User: What surface does this 64-residue minibinder cover on its target, a PTS EIIA type-2 domain-containing protein?

Target: MSDLIVKDLVCLKLKASDKTDAIRQMAKLIEKQGRLESYEEYVKSVLDRENEFSTNMGMGIAIPHGKSASVKVPTVAFAKVKKAMDWGEDDDPINMIFLLAVPGNDETNANEHLRILAALSRKLIHDEFRESLLKAKNENTIVSIISSVL

Starting binder: DRRRRRRERRRRRRRRILRMIARLVQLLMPLEAETGSSGGSEDVEEVMELLRRFRPRDRRLRQQ

Computed backbone of the complex, before any changes:
């Protein structure tokens, strides 16, 4: 379990009715990888954070995330949505979702969370990086792209 | 005017990029506060330096 993202944490055609449904479906991927003590506690942490400020970053990207004692290891799940969806009021629709799971407030894990977000952030501002993810046709390509920047 | 439309498209793209960077900074700041690196103004300054690299044209607009 040293890998932040693996093939089974990728969904290329997510079908979700709304933001909460998308978060729940992606969190289920993390649970199936054995990385959560409590699915519902993790989901609650993500939804609570999302309610403070929407994680719609613009450019079609949302980055929902949750820090929770229920998370065993830092994890990245990724999805492309089948149809662009709303993520926050008055924001453009999104087409890609990075769901982050971070263990509780352990300084080592908090530094790792910051590192993961900073590494993704530096790449997400580039059209070429976002386009490579949109063009990818299989989960292993997504894992290769995302792992290369983490 | 073709020149005007090109400048408007470039300004809109730049504004979207700056907005994305500002939102990414907002995402990072609470995590930095939680790291226990409590000399943390240095880490915040490093993140803000990223934002500053992408702002120069907006300064001219802001001054008007």
């Amino acid at each position: 379990m040293s890998d932040l993202i693996v093939k089974d944490l990728v969904c290329l055609k997510l079908k979700a009715s709304d933001k909460t449904d998308a978060i729940r479906q992606m969190a289920k991927l993390i649970e199936k990888q054995g990385r959560l003590e409590s699915y519902e506690e993790y989901v609650k942490s993500v939804l609570d954070r999302e309610n403070e400020f929407s994680t719609n970053m613009g450019m079609g990207i949302a980055i929902p995330h949750g820090k929770s004692a229920s998370v065993k290891v830092p994890t990245v799940a990724f999805a492309k949505v089948k149809k662009a969806m709303d993520w926050g009021e008055d924001d453009d629709p999104i087409n890609m979702i990075f769901l982050l799971a971070v263990p509780g407030n352990d300084e080592t894990n908090a530094n790792e969370h910051l590192r993961i977000l900073a590494a993704l952030s530096r790449k997400l501002i580039h059209d070429e990086f976002r386009e490579s993810l949109l063009k990818a046709k299989n989960e292993n390509t997504i894992v290769s792209i995302i792992s290369s920047v983490l | 005017d073709r020149r005007r439309r090109r400048r408007e498209r470039r300004r809109r793209r730049r504004r979207r990029i700056l907005r994305m960077i500002a939102r990414l900074v907002q995402l990072l700041m609470p995590l930095e506060a939680e790291t226990g690196s409590s000399g943390g103004s240095e880490d915040v300054e490093e993140v803000m330096e990223l934002l500053r690299r992408f702002r120069p044209r907006d300064r001219r607009l802001r001054q008007q």

Expert: Its first helix lies across a greasy patch formed by the target's Met57 and Met59 loop and the helical stretch from Ala110 to Ile125, with charged residues around the rim. All structures and binding effects here are computed, not measured.

User: Does the binder's M20L variant lose affinity for the target?

Expert: Yes, it is predicted to. Met20 nestles among the target's Met57, Met59, Ile61, Leu124 and Ile125. Leucine is shorter and branched, but the variant's placement is too uncertain to show what changes. The starting design stays.

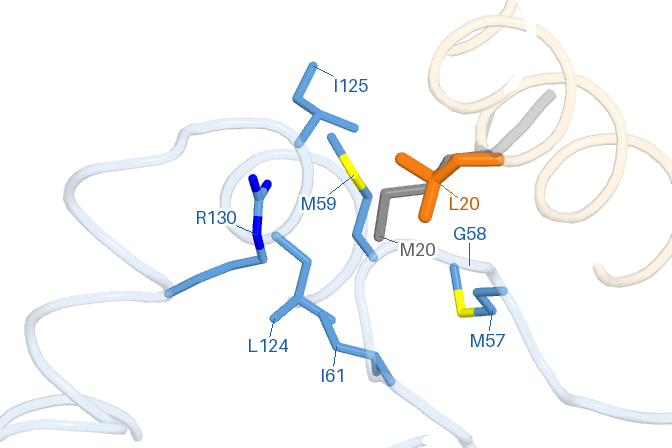
M20L near the target's Met57, Met59 and Ile61, with the old side chain gray, the new one orange and target residues blue. Throughout, dashed lines are the polar contacts of just the one model drawn; some don't hold up in repeat predictions, and the text doesn't count them.

User: If M20L, L24I and F54A were the only differences, would binding remain the same?

Expert: No, predicted binding decreases. Besides Met20, this alters Leu24, which rests on the target's Met57 and Ser121, and second-helix Phe54, which meets its Ile125. With no reliable pose, no single replacement can be blamed.

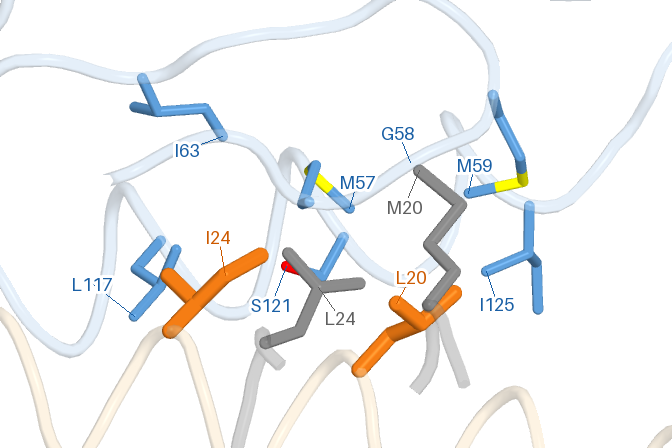
M20L and L24I near the target's Met57, Ser121 and Ile125.

User: Would L31I make the binder better?

Expert: Probably not; it looks worse. First-helix Leu31 lies against the target's His113 and Leu117. Isoleucine branches closer to the backbone, but the model cannot place this variant confidently, so the cause is unclear.

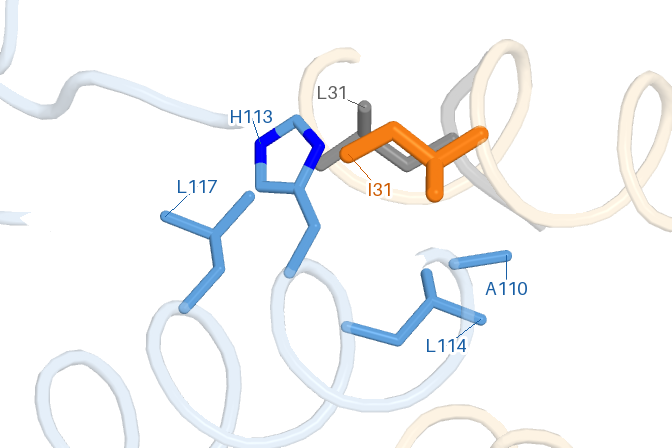
L31I beside the target's His113 and Leu117.

User: Does the D43L variant lose affinity?

Expert: No, it gains predicted affinity and becomes the best design so far. Asp43, in the second helix, has no stable contact, whereas leucine reaches the target's Leu114, Arg115 and Ala118. Covering that nonpolar surface apparently outweighs binder Glu32 leaving target Leu114.

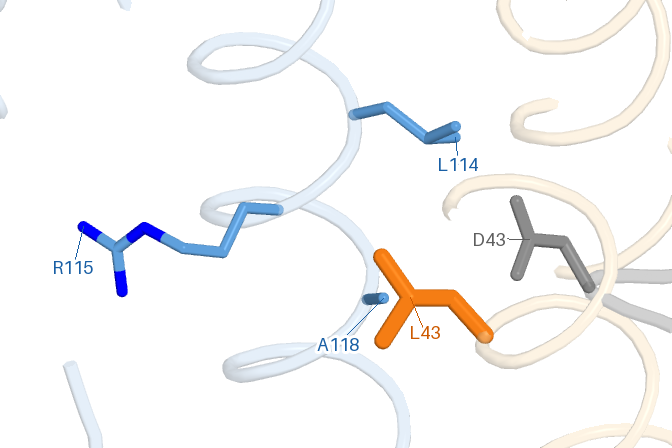
D43L by the target's Leu114, Arg115 and Ala118, with the old binder laid onto the new pose.

User: With I17N, M20L and P30R added, would binding remain the same?

Expert: Yes, about the same in the predictions, so none is kept. In the first helix, Asn17 only grazes the target, like Ile17, while Arg30 newly meets target Phe53. Leu20 holds the target's Met57, Met59 and Ile125 but misses Ile61 and Leu124. Binder Glu34 switches its salt bridge from target Lys67 to Arg49.

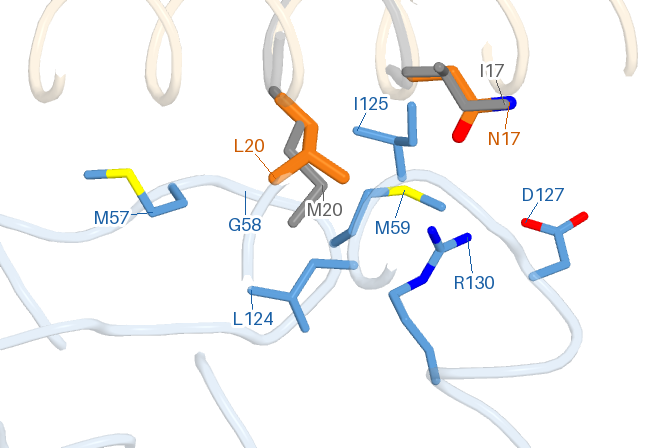
M20L and I17N near the target's Met57, Met59 and Ile125.

User: Would I17N, L28M and G39E make the binder better?

Expert: Probably, yes, and all three carry forward. Unlike Gly39, second-helix Glu39 hydrogen-bonds to the target's Asn111 and pairs with its positive Arg115. Met28 keeps leucine's contacts with target Leu114, Leu117 and Ala118, and Asn17 remains peripheral. The binder's Thr35 also gains a hydrogen bond to target Asn111. Glu39 is a plausible cause, though it is not tested alone.

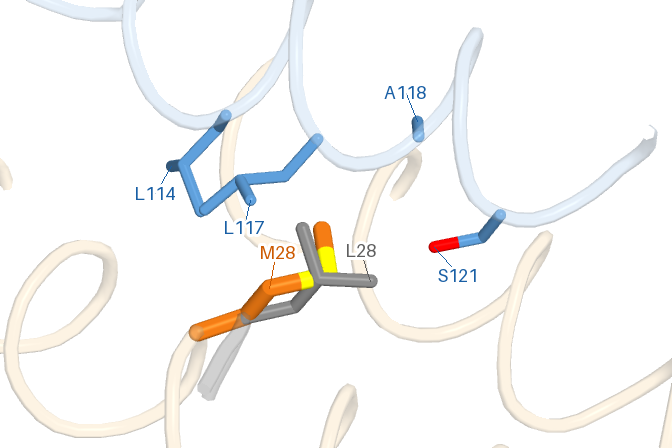
L28M against the target's Leu114, Leu117 and Ala118.

User: Does the variant with E39H, G40S and F54R lose affinity?

Expert: Yes, modelled affinity falls. His39 rests on the target's Leu114 and Ala118, giving up glutamate's bonds to Asn111 and Arg115. Ser40 loses glycine's faint contact, Arg54 leaves target Ile125, and binder Leu43 shifts toward target Ser121 and Arg122. The second helix seems to lose its anchoring, so these replacements are dropped.

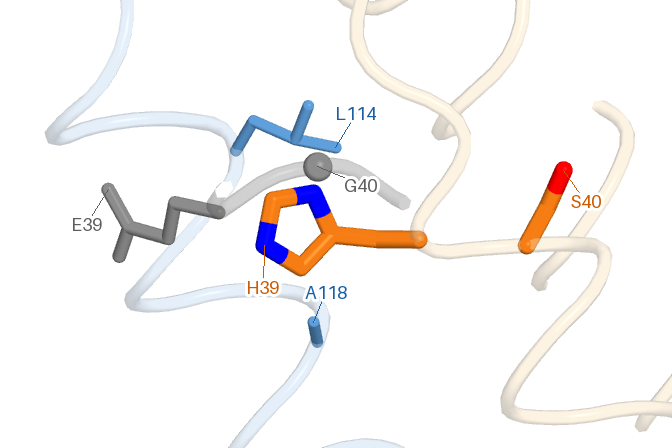
E39H and G40S near the target's Leu114 and Ala118, with the old binder laid onto the new pose.

User: If R13K and P30R were the only differences from the best design so far, would binding remain the same?

Expert: Yes, it is expected to, and neither is adopted. Lys13, early in the first helix, keeps arginine's positive charge and its salt bridge to target Asp127. Arg30 again reaches target Phe53, without evident benefit.

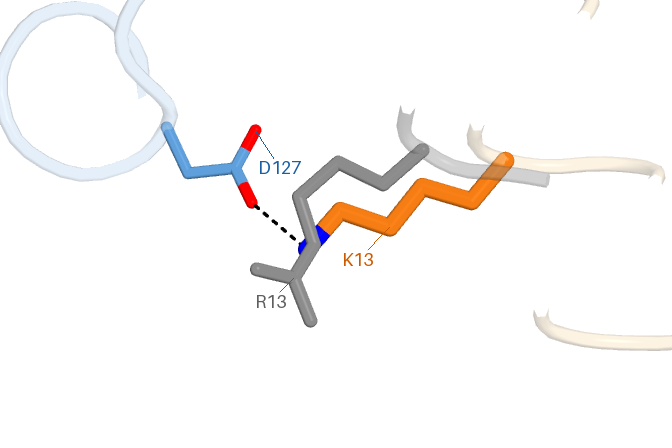
R13K beside the target's Asp127.

User: Would L27Q and F54S make the binder better?

Expert: Probably not; it looks unchanged, so neither stays. First-helix Gln27 keeps leucine's contacts with the target's Thr55, Met57 and His65, loses Leu117, and hydrogen-bonds to the backbone of target Ser54. The binder's own Ser54 lets go of target Ile125, suggesting that phenylalanine is dispensable here.

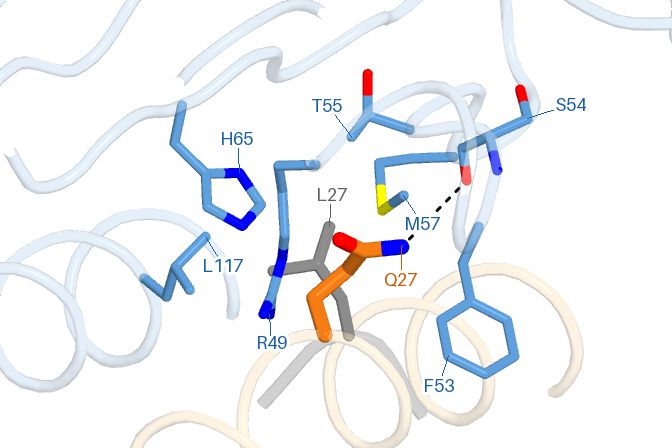
L27Q among the target's Ser54, Thr55, Met57 and His65.

User: Does the variant with L24I and L51A lose affinity?

Expert: No, computed affinity rises, making this the best design so far. Ile24 meets the target's Met57 and Ser121 as leucine does, and second-helix position 51 has no lasting contact either way. Binder Leu50 gains target Arg122, but that also happens in variants with no improvement, so the contacts leave the gain unexplained.

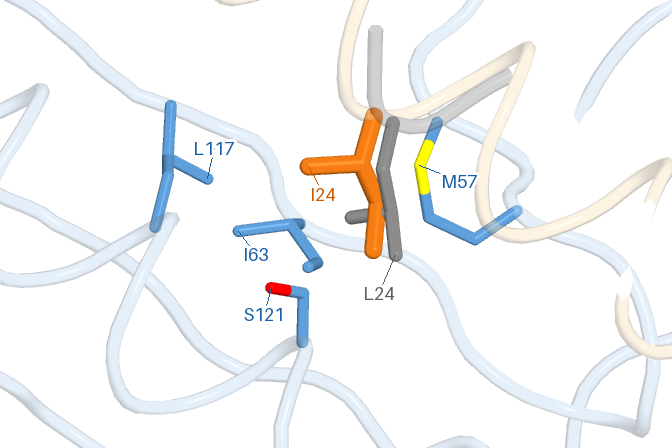
L24I near the target's Met57 and Ser121.

User: With E32Y, E39S and F54Y, would binding remain the same?

Expert: No, it is predicted to decrease, and they are set aside. First-helix Tyr32 only brushes target Leu114, where glutamate sits snugly, while Tyr54 still meets target Ile125. Short, uncharged Ser39 loses the bonds to the target's Asn111 and Arg115. That again hints that Glu39 matters, although other replacements accompany it.

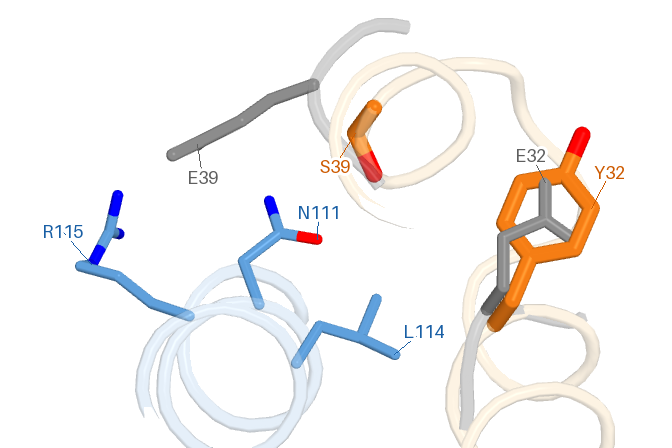
E39S and E32Y near the target's Asn111, Leu114 and Arg115.

User: Would N17I and L27A make the binder better?

Expert: Probably, yes, and both are kept. Asn17 now touches target Ile125, and the restored isoleucine adds Met59, a nonpolar match. Ala27 loses leucine's packing on the target's Met57, His65 and Leu117, only skimming the surface. Less bulk might let the helix settle, but the two effects cannot be separated.

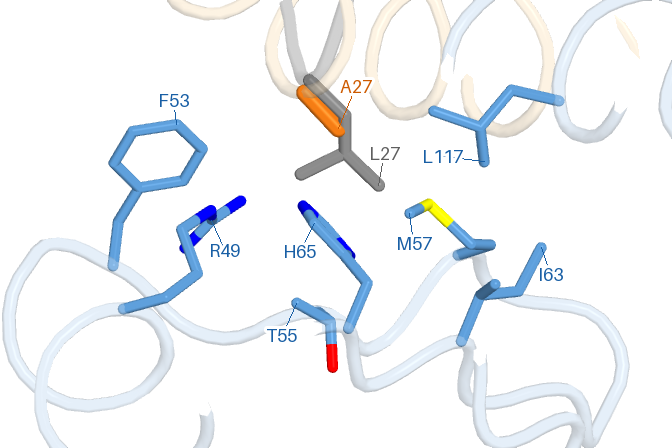
L27A near the target's Met57, His65 and Leu117.

User: Does the variant with M29Q and L31I lose affinity?

Expert: No, predicted affinity is preserved, though neither is adopted. First-helix position 29 stays clear of the target, and Ile31 matches leucine's contacts with target His113 and Leu114. L31I hurts the starting design, so its effect seems to depend on the surrounding residues.

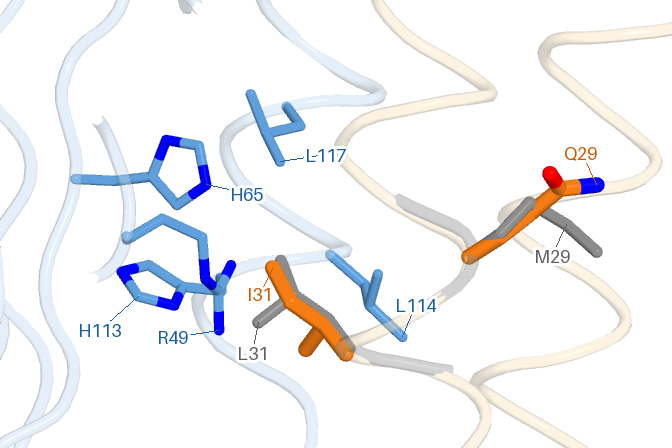
L31I and M29Q, with the target's His113, Leu114 and Leu117.

User: With R19K, M20L and E32N, would binding remain the same?

Expert: Yes, roughly, in the model, so the best design so far stands. First-helix Lys19 loses arginine's salt bridge to target Asp91, Leu20 misses target Ile61, and Asn32 still rests on target Leu114. That salt bridge appears expendable in this combination.

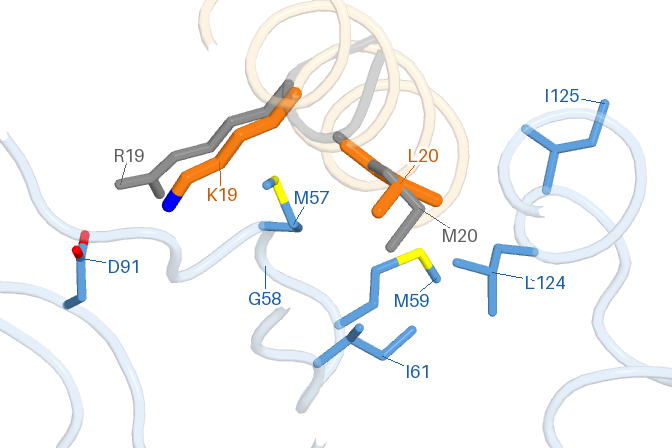
M20L and R19K near the target's Met57, Ile61 and Asp91.

User: Would M20L alone make this binder better?

Expert: Probably not; it looks unchanged, and Met20 stays. Leucine keeps the target's Met57, Met59, Leu124 and Ile125, losing only Ile61. The same replacement harms the starting design, so perhaps the broader interface now absorbs a small loss.

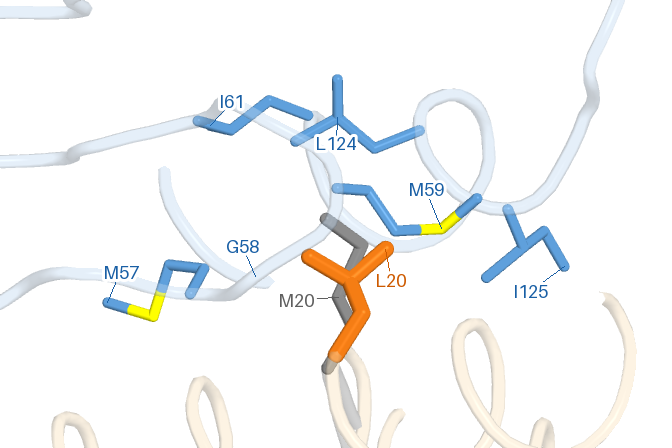
M20L among the target's Met57, Met59, Ile61, Leu124 and Ile125.

User: Does the variant with R14Y, I17N and P30R lose affinity?

Expert: Yes, the predictions show a loss. First-helix position 14 stays off the target, and Arg30 gains a salt bridge to target Glu52. Asn17 loosens isoleucine's hold on the target's Met59 and Ile125, and binder Thr35 loses its hydrogen bond to target Asn111. Either could contribute, but I17N also appears in an improved variant, so the cause is uncertain.

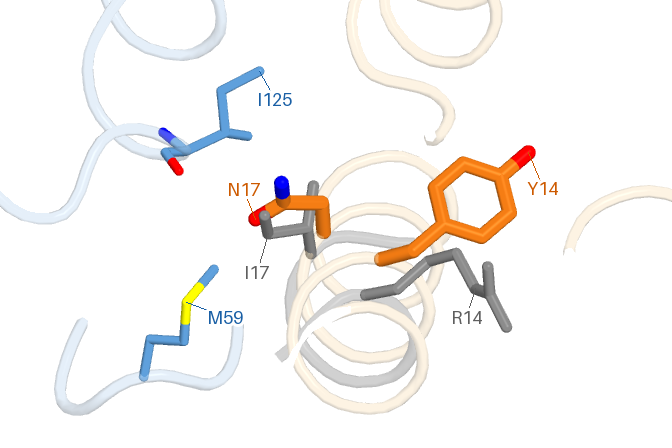
I17N and R14Y, with the target's Met59 and Ile125.

User: Which design is best overall?

Expert: The one reached with N17I and L27A, predicted to bind far better than the start. Its net replacements are L24I, L27A, L28M, G39E, D43L and L51A.

Final binder: DRRRRRRERRRRRRRRILRMIARIVQAMMPLEAETGSSEGSELVEEVMELARRFRPRDRRLRQQ

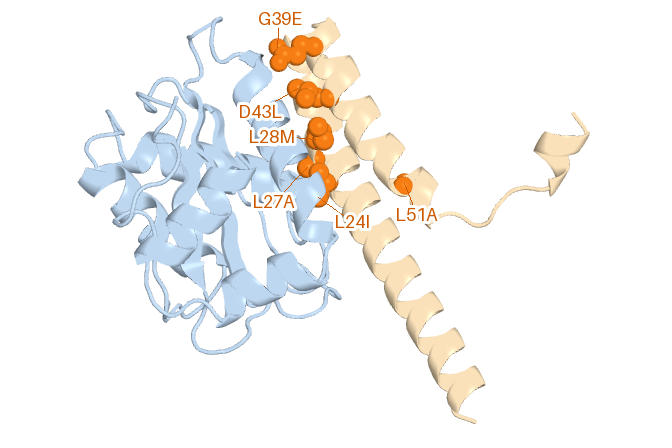
The final complex, with the target pale blue, the binder pale orange and side chains that differ from the start as orange spheres.

User: What does this target want from a binder?

Expert: The predictions favor nonpolar side chains along the first helix: Ile17, Met20, Ile21 and Ile24 over the target's Met57, Met59 and Ile125, and Met28 and Leu31 around its Leu114. Position 27 can be small.

They also favor an engaged second helix. Leu43 against target Leu114 and Arg115 is the only gain traced to a single replacement, and the binder's Val47 and Leu50 extend that packing. At the rim, binder Glu39 suits the target's Asn111 and Arg115, while binder Arg13 and Arg23 pair with its Asp127 and Asp91.

The predictions argue against aspartate at 43 and, less firmly, against giving up Glu39. Arginine at 30 adds contacts with no evident gain, and even conservative replacements at 20 and 31 look risky until the second helix is well seated.